Interviewer: How does an antibody grip a surface made mostly of loops, where prolines and hydrophobic side chains lie among charges and backbone groups that water already satisfies? That is the problem at this site on chicken prolyl 3-hydroxylase 1 (P3H1).

The target sequence is: SHLVCRTAIDEKQEGRSDNSHEVHVDNCILNAEALVCVKEPPAYTFRDYSAILYLNGDFEGGAFYFTELDAKTQTAEVQPQCGRAVGFSSGSENPHGVKAVTKGQRCAIALWFTL

The starting antibody Fv is: VH: QVQLQQSGPRLVRPSQTLSLTCAISGDSVSSNSAAWSWIRQSPSRGLEWLGRTYYRSKWYNYYAVSVKSRITVNPDTSRNQFTLQLNSVTPEDTALYYCARDYPEYWAFDIWGQGTLVTVSS VL: QSALTQPASVSGSPGQSITISCTGTSSDVGGYNYVSWYQQHPDKAPKVLLYEVSNRPSGVSSRFSGSKSGNTASLTISGLQAEDQADYHCSSYTSSKTYVFGGGTKLTVL

Here is the predicted structure of the unmutated complex.
């Protein structure tokens, strides 16, 4: 498991460059321009499932979102809420990122499972 | 806390082999969460990644094209360290050498050794 | 082999914001979100400031921010302070399964 906290620092947000986590895949190396995700070390290829558990919800921004392999086309979004969990397969079907935290502090636990 | 401590000679003659050692404390060289790199720095070329070793069910090694024919990075699990071996050195290999933890979660070098200045001259 | 291009030097006054660019190709900065930035004071090892384009490790000031557009990544330092005077290096993962670094930028605080 892994505790992750991100605090908002600038009340003005400009462009996509200020995401809390850029889009990635948990068990492969994503090349969004070539639209491939290569499952090979040193990526954590042994991760089969991933989960995020939100520890709080008293912040703004910081939404967890999924994309296509292009790392740009959003396919789903999960709003943070204390006690909410997001579970997903760790592979190339689920590129994901975290949007900028614009107020307060977002804290979550990341979990990875090997089957 | 993870620390990297380097050791090795500061002077190497042309055509000889440069050998440096990086001892790891607070982590394991065989950790499935890390990789271990050598990086050097010179005024003319700046920072230059040389190669890495890591363990994922077996040992993997990747090297920069510029040194691939001359470099070996070896893990030593019993001493919890990894070594750089660079063969057939020339004065162009004079540089400040660093070992670093290549942390795949970050895809970045989050822990660095103290650096070893190696001079290659006759 | 491929170096990322950074300006050789930049300068700014206390309190100002400055930006350092890092330009690569579609095979590195353009293709991957695995761009990192390092601060290096004289006689010290580099210290990671940002990873994955814009993420700050614990303990790094919020005055440091990062972004990427196309083949160019940028490091912005807001509220410039005297201790920010240092060399700054960018790095990227490449399609050849290697890392490349920029040439480095010397920041002078006036």
């Amino acid at each position: 498991s892994h505790l992750v906290c991100r605090t908002a620092i600038d009340e003005k947000q400009e462009g996509r460059s200020d995401n809390s986590h850029e889009v990635h895949v948990d068990n492969c190396i994503l090349n969004a321009e070539a639209l491939v995700c290569v499952k090979e070390p040193p990526a954590y290829t042994f991760r089969d499932y991933s989960a995020i558990l939100y520890l709080n919800g008293d912040f703004e921004g910081g939404a967890f979102y999924f994309t296509e392999l292009d790392a740009k086309t959003q396919t789903a979004e999960v709003q943070p809420q204390c006690g909410r969990a997001v579970g997903f397969s760790s592979g190339s079907e689920n590129p994901h990122g975290v949007k900028a935290v614009t107020k307060g502090q977002r804290c979550a636990i990341a979990l990875w499972f090997t089957l | 806390q993870v620390q990297l401590q380097q050791s090795g000679p500061r002077l190497v003659r042309p055509s000889q082999t440069l050998s440096l050692t990086c001892a790891i404390s607070g982590d394991s060289v065989s950790s499935n969460s890390a990789a271990w790199s050598w990086i050097r720095q010179s005024p003319s070329r700046g920072l230059e990644w040389l190669g890495r070793t890591y363990y994922r069910s077996k040992w993997y090694n990747y090297y920069a094209v510029s040194v691939k024919s001359r470099i070996t990075v070896n893990p030593d699990t019993s001493r919890n360290q990894f070594t750089l071996q660079l063969n057939s050195v020339t004065p162009e290999d004079t540089a400040l050498y660093y070992c670093a933890r290549d942390y795949p979660e970050y895809w970045a070098f989050d822990i660095w050794g103290q650096g070893t200045l190696v001079t290659v001259s006759s | 082999q491929s170096a990322l291009t950074q300006p050789a030097s930049v300068s700014g006054s206390p309190g100002q914001s400055i930006t350092i660019s890092c330009t690569g190709t579609s095979s590195d900065v353009g293709g991957y979100n695995y761009v990192s930035w390092y601060q290096q004071h004289p006689d010290k090892a580099p210290k990671v400031l940002l990873y994955e384009v814009s993420n700050r490790p614990s303990g790094v000031s919020s005055r440091f921010s990062g972004s990427k557009s196309g083949n160019t990544a940028s490091l912005t330092i807001s509220g410039l302070q005297a201790e920010d005077q240092a060399d700054y290096h960018c790095s990227s993962y490449t399609s050849s399964k290697t890392y490349v670094f920029g040439g480095g930028t010397k920041l002078t605080v006036l």

Designer: Every structure and binding effect discussed here is computed, not measured. HC and LC mark the antibody's heavy and light chains, and numbering runs sequentially along each chain. Each mutant is compared with the reference, the best design up to that point.

Interviewer: What does LC Y34F + LC N55Q do?

Designer: Computed binding is about level, so the starting design remains the reference. LC Phe34 rests against target Ile29, which the tyrosine only grazes, and LC Gln55 in CDR-L2 gains a hydrogen bond to the backbone of target Ser20. Losses of HC contacts with target Pro42 and Tyr44 may offset these gains.

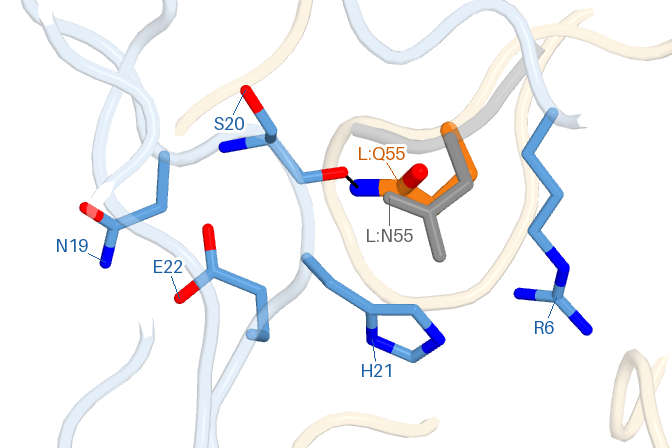
LC N55Q, with the old side chain gray, the new one orange, and target residues including Arg6, Ser20 and His21 blue. In every panel, a dashed line is a polar contact in that particular model; the text goes by what most predictions agree on, which may be fewer bonds.

Interviewer: And HC E105H + LC Y32Q?

Designer: That pair is predicted to be severely damaging and is dropped. In the reference, HC Glu105 in CDR-H3 contacts target Tyr44 and forms a salt bridge with target Arg47, while LC Tyr32 in CDR-L1 covers target Ile29, Leu30 and Asn31. Losing the charge, the ring or both could be responsible, but the mutant cannot be placed reliably on the target.

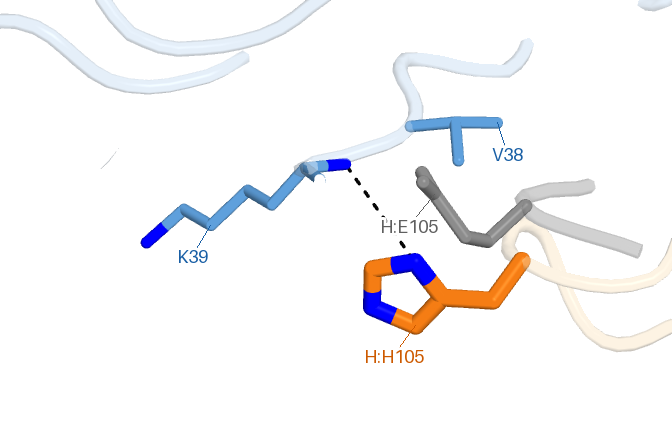
HC E105H near target Val38 and Lys39, with the old binder laid onto the new pose.

Interviewer: How about HC Y62D + LC Y93W?

Designer: It outperforms the reference in silico and replaces it. In CDR-L3, LC Tyr93 contacts target Ile29, and the larger tryptophan reaches target Pro42 as well. HC position 62, in the framework, makes no lasting target contact before or after. The added nonpolar contact is a tempting explanation, but this mutant does not separate the mutations.

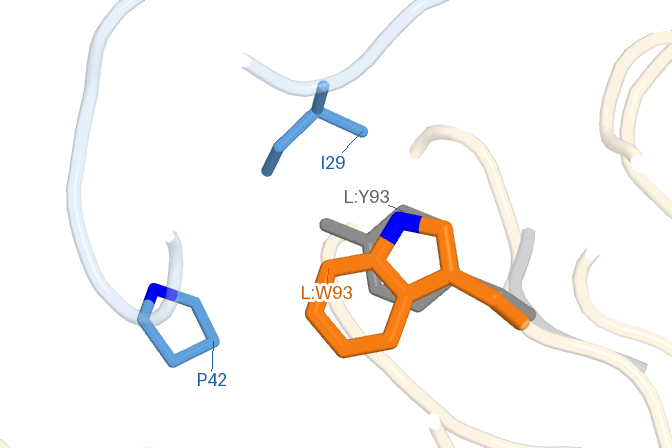
LC Y93W beside target Ile29 and Pro42.

Interviewer: What happens with HC N32V + LC Y32F?

Designer: Computed binding goes down, and neither is kept. HC Asn32 in CDR-H1 lies against target Phe46, which valine hardly reaches. LC Phe32 covers the same target residues as the tyrosine, while LC Trp93 loses target Pro42. The loosened packing may matter, though a cost from the missing hydroxyl cannot be excluded.

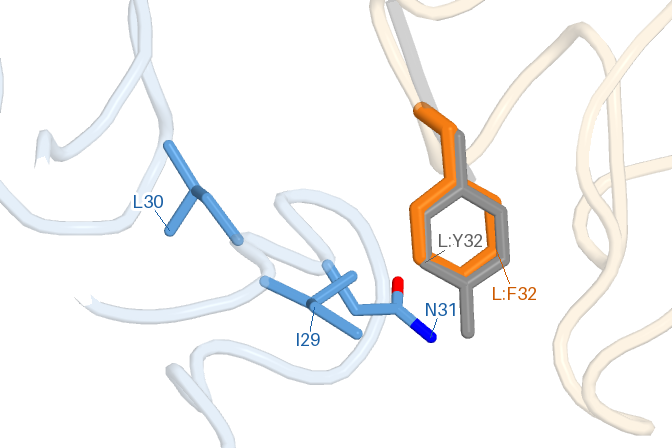
LC Y32F beside target Ile29, Leu30 and Asn31.

Interviewer: And HC D102E + LC N55Y + LC W93Y?

Designer: Together they are predicted to be tolerated, without a gain, so the reference stands. LC Tyr55 replaces a hydrogen bond to target His21 with ring packing. LC Tyr93 keeps target Ile29 but gives up target Pro42. Neither acid at HC position 102 engages the target steadily.

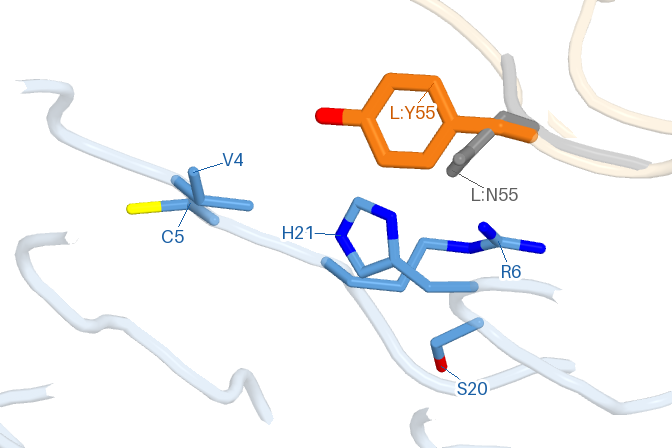
LC N55Y near target Val4, Arg6 and His21.

Interviewer: What about HC A34Y + LC N55Y?

Designer: This is predicted to be slightly helpful and becomes the reference. LC Tyr55 again trades the hydrogen bond for packing against target His21. HC Tyr34, like the alanine before it, has no persistent target contact, so any contribution is presumably indirect. The contacts do not clearly explain the gain.

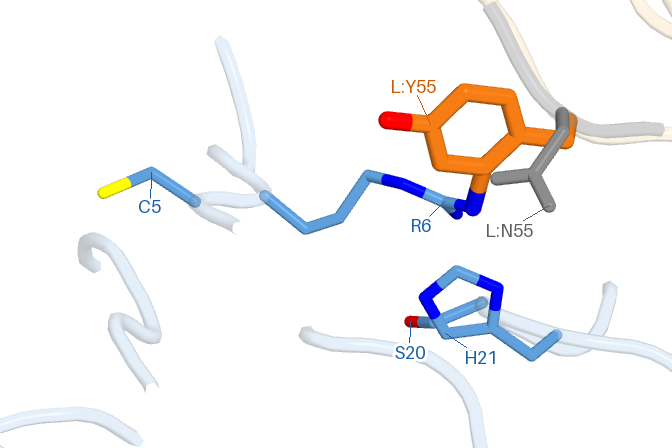
LC N55Y near target Arg6, Ser20 and His21.

Interviewer: What does LC R56E do alone?

Designer: It is predicted to be harmless but no better, and is not kept. LC Arg56 in CDR-L2 sits near target Arg16, and glutamate turns that pairing of like charges into a salt bridge. Such bridges can earn little when water competes for the charges, and LC packing against target Ile29 and Glu22 also thins.

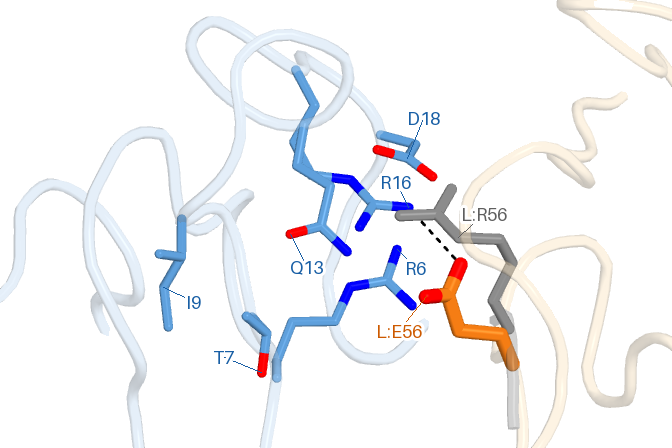
LC R56E near target Arg6, Gln13 and Arg16.

Interviewer: And within HC S33Y + HC Y103W + LC R56E?

Designer: Computed binding hardly moves, leaving the reference in place. HC Tyr33 keeps the serine's backbone hydrogen bond to target Tyr44 and adds packing against that residue and target Phe46. HC Trp103 settles against target His2, which the tyrosine only brushes, and the bridge to target Arg16 forms again. Other contacts disappear, including the hydrogen bond from LC Ser54 to target Glu22.

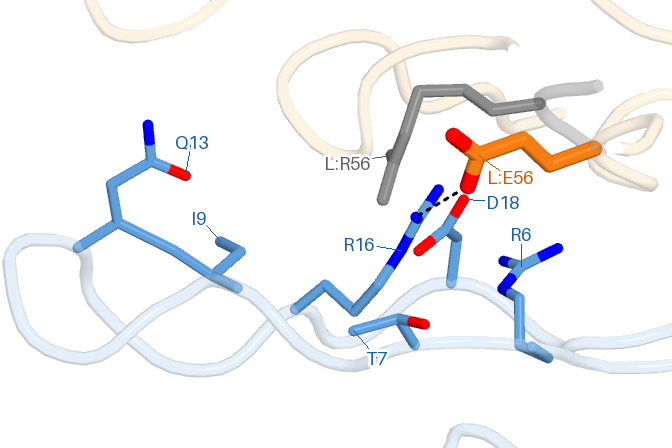
LC R56E among target Ile9, Arg16 and Asp18.

Interviewer: How does HC S33Y + LC V53T + LC R56E fare?

Designer: It matches the reference in silico and is set aside. HC Tyr33 makes the same aromatic contacts, but LC Thr53 largely loses the valine's contact with target Glu22. LC Glu56 forms no salt bridge here, which suggests that its pairing with target Arg16 is easily lost.

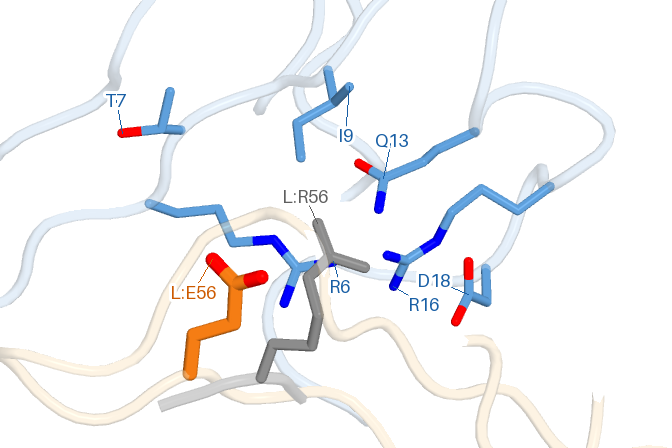
LC R56E with target Arg6, Thr7 and Arg16.

Interviewer: What about LC W93Y by itself?

Designer: The reversal is predicted to be neutral, and tryptophan stays. Tyrosine holds target Ile29 and loses target Pro42, while HC Arg56 gains packing against target Pro41 and Pro42. Either ring seems to serve in this background, so the earlier gain cannot simply be credited to tryptophan's reach.

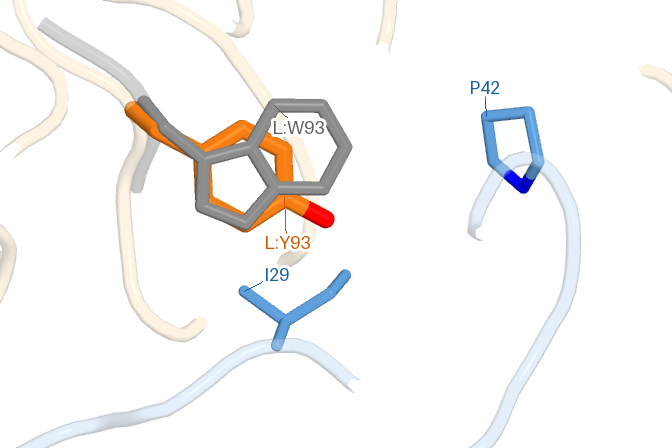
LC W93Y beside target Ile29 and Pro42.

Interviewer: And HC S33Y + HC D102E?

Designer: Computed binding goes up slightly, and both are carried forward. HC Tyr33 adds its ring to target Tyr44 and Phe46, and the longer HC Glu102 just reaches target Pro42. Aromatic packing plausibly suits this patch, but each mutation also appears in mutants with no predicted gain, so the benefit seems to depend on context.

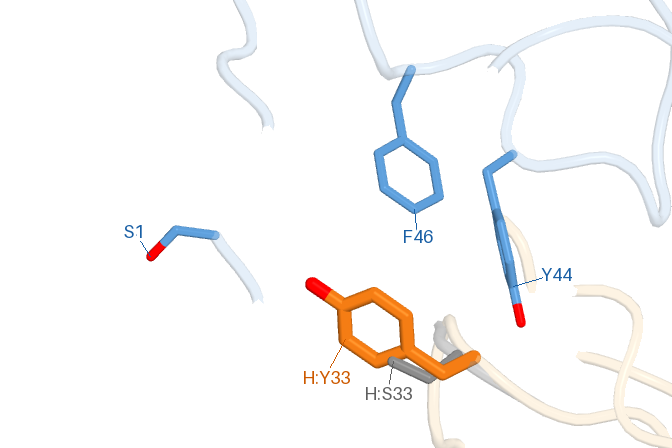
HC S33Y beside target Tyr44 and Phe46.

Interviewer: What comes of HC R56I + HC P104Y?

Designer: They are predicted to diminish binding sharply and are discarded. In the reference, HC Arg56 in CDR-H2 forms a hydrogen bond to the backbone of target Pro42, and HC Pro104 fits against target Pro42 and Tyr44. Isoleucine's side chain cannot make that bond, and tyrosine may be too bulky. Both explanations are tentative, because the mutant has no trustworthy modelled arrangement.

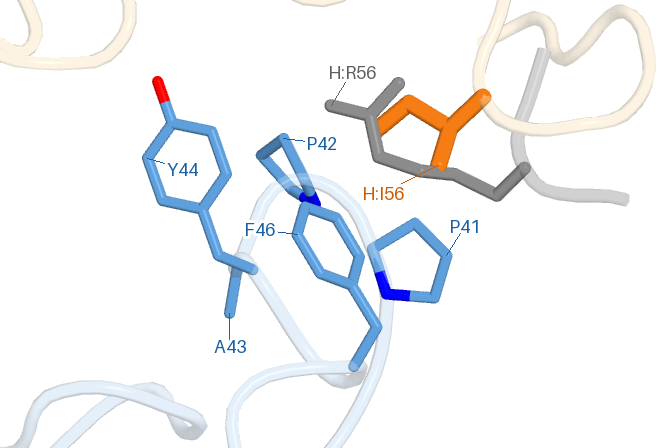
HC R56I near target Pro41, Pro42 and Tyr44.

Interviewer: How about HC P104E + HC W107Y + LC Y55E?

Designer: This combination is predicted to boost binding and becomes the reference. LC Glu55 replaces the tyrosine's packing and hydrogen bond with a salt bridge to target Arg6 and a hydrogen bond to target His21. HC Glu104 preserves the proline's packing and adds a backbone hydrogen bond to target Tyr44, perhaps because the backbone is freed from the ring. The smaller HC Tyr107 keeps target Ile29 but loses target Pro42 and Ala43. No single mutation can take the credit.

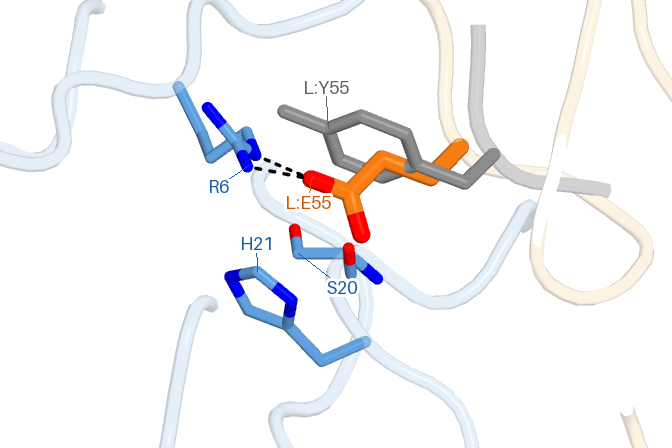
LC Y55E beside target Arg6, Ser20 and His21.

Interviewer: And LC Y34I?

Designer: It underperforms in silico and is not kept. LC Tyr34 lies against target Ile29, whereas isoleucine scarcely touches it, and HC Tyr33 also loses its aromatic packing. Since phenylalanine reaches target Ile29 in an earlier, tolerated mutant, a ring's reach probably matters more here than hydrophobicity alone.

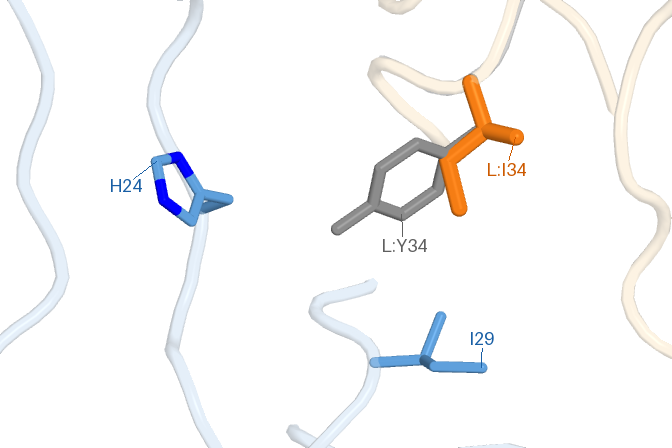
LC Y34I near target His24 and Ile29.

Interviewer: Which design is best overall?

Designer: The current reference, which far outperforms the start in silico and has a confidently predicted interface. It carries HC S33Y + HC A34Y + HC Y62D + HC D102E + HC P104E + HC W107Y + LC N55E + LC Y93W.

Its sequence is: VH: QVQLQQSGPRLVRPSQTLSLTCAISGDSVSSNYYAWSWIRQSPSRGLEWLGRTYYRSKWYNDYAVSVKSRITVNPDTSRNQFTLQLNSVTPEDTALYYCAREYEEYYAFDIWGQGTLVTVSS VL: QSALTQPASVSGSPGQSITISCTGTSSDVGGYNYVSWYQQHPDKAPKVLLYEVSERPSGVSSRFSGSKSGNTASLTISGLQAEDQADYHCSSWTSSKTYVFGGGTKLTVL

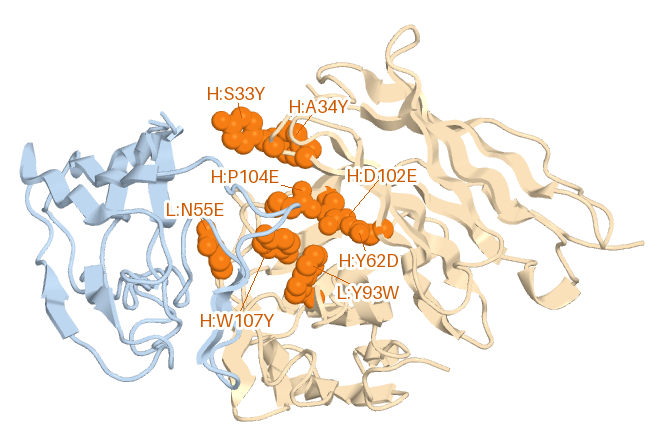
The final complex, with the target pale blue, the binder pale orange, and side chains that differ from the start as orange spheres.

Interviewer: So what does this target want from a binder?

Designer: The predictions favor aromatic rings around target Ile29, supplied by LC Tyr32, LC Tyr34, HC Tyr107 and either tyrosine or tryptophan at LC position 93. Along the target loop from Pro41 to Arg47, they favor packing combined with hydrogen bonds involving the backbone, from HC Tyr33, HC Arg56, HC Glu104 and HC Glu105. Acids at HC position 105 and LC position 55 suit target Arg47 and Arg6, respectively, although pairing with target Arg16 brings no computed gain.

They disfavor replacing the ring at LC position 34 with isoleucine. On the less certain evidence of paired mutations, they also argue against removing HC Glu105, HC Arg56 or LC Tyr32, and against valine at HC position 32 or a bulky ring at HC position 104.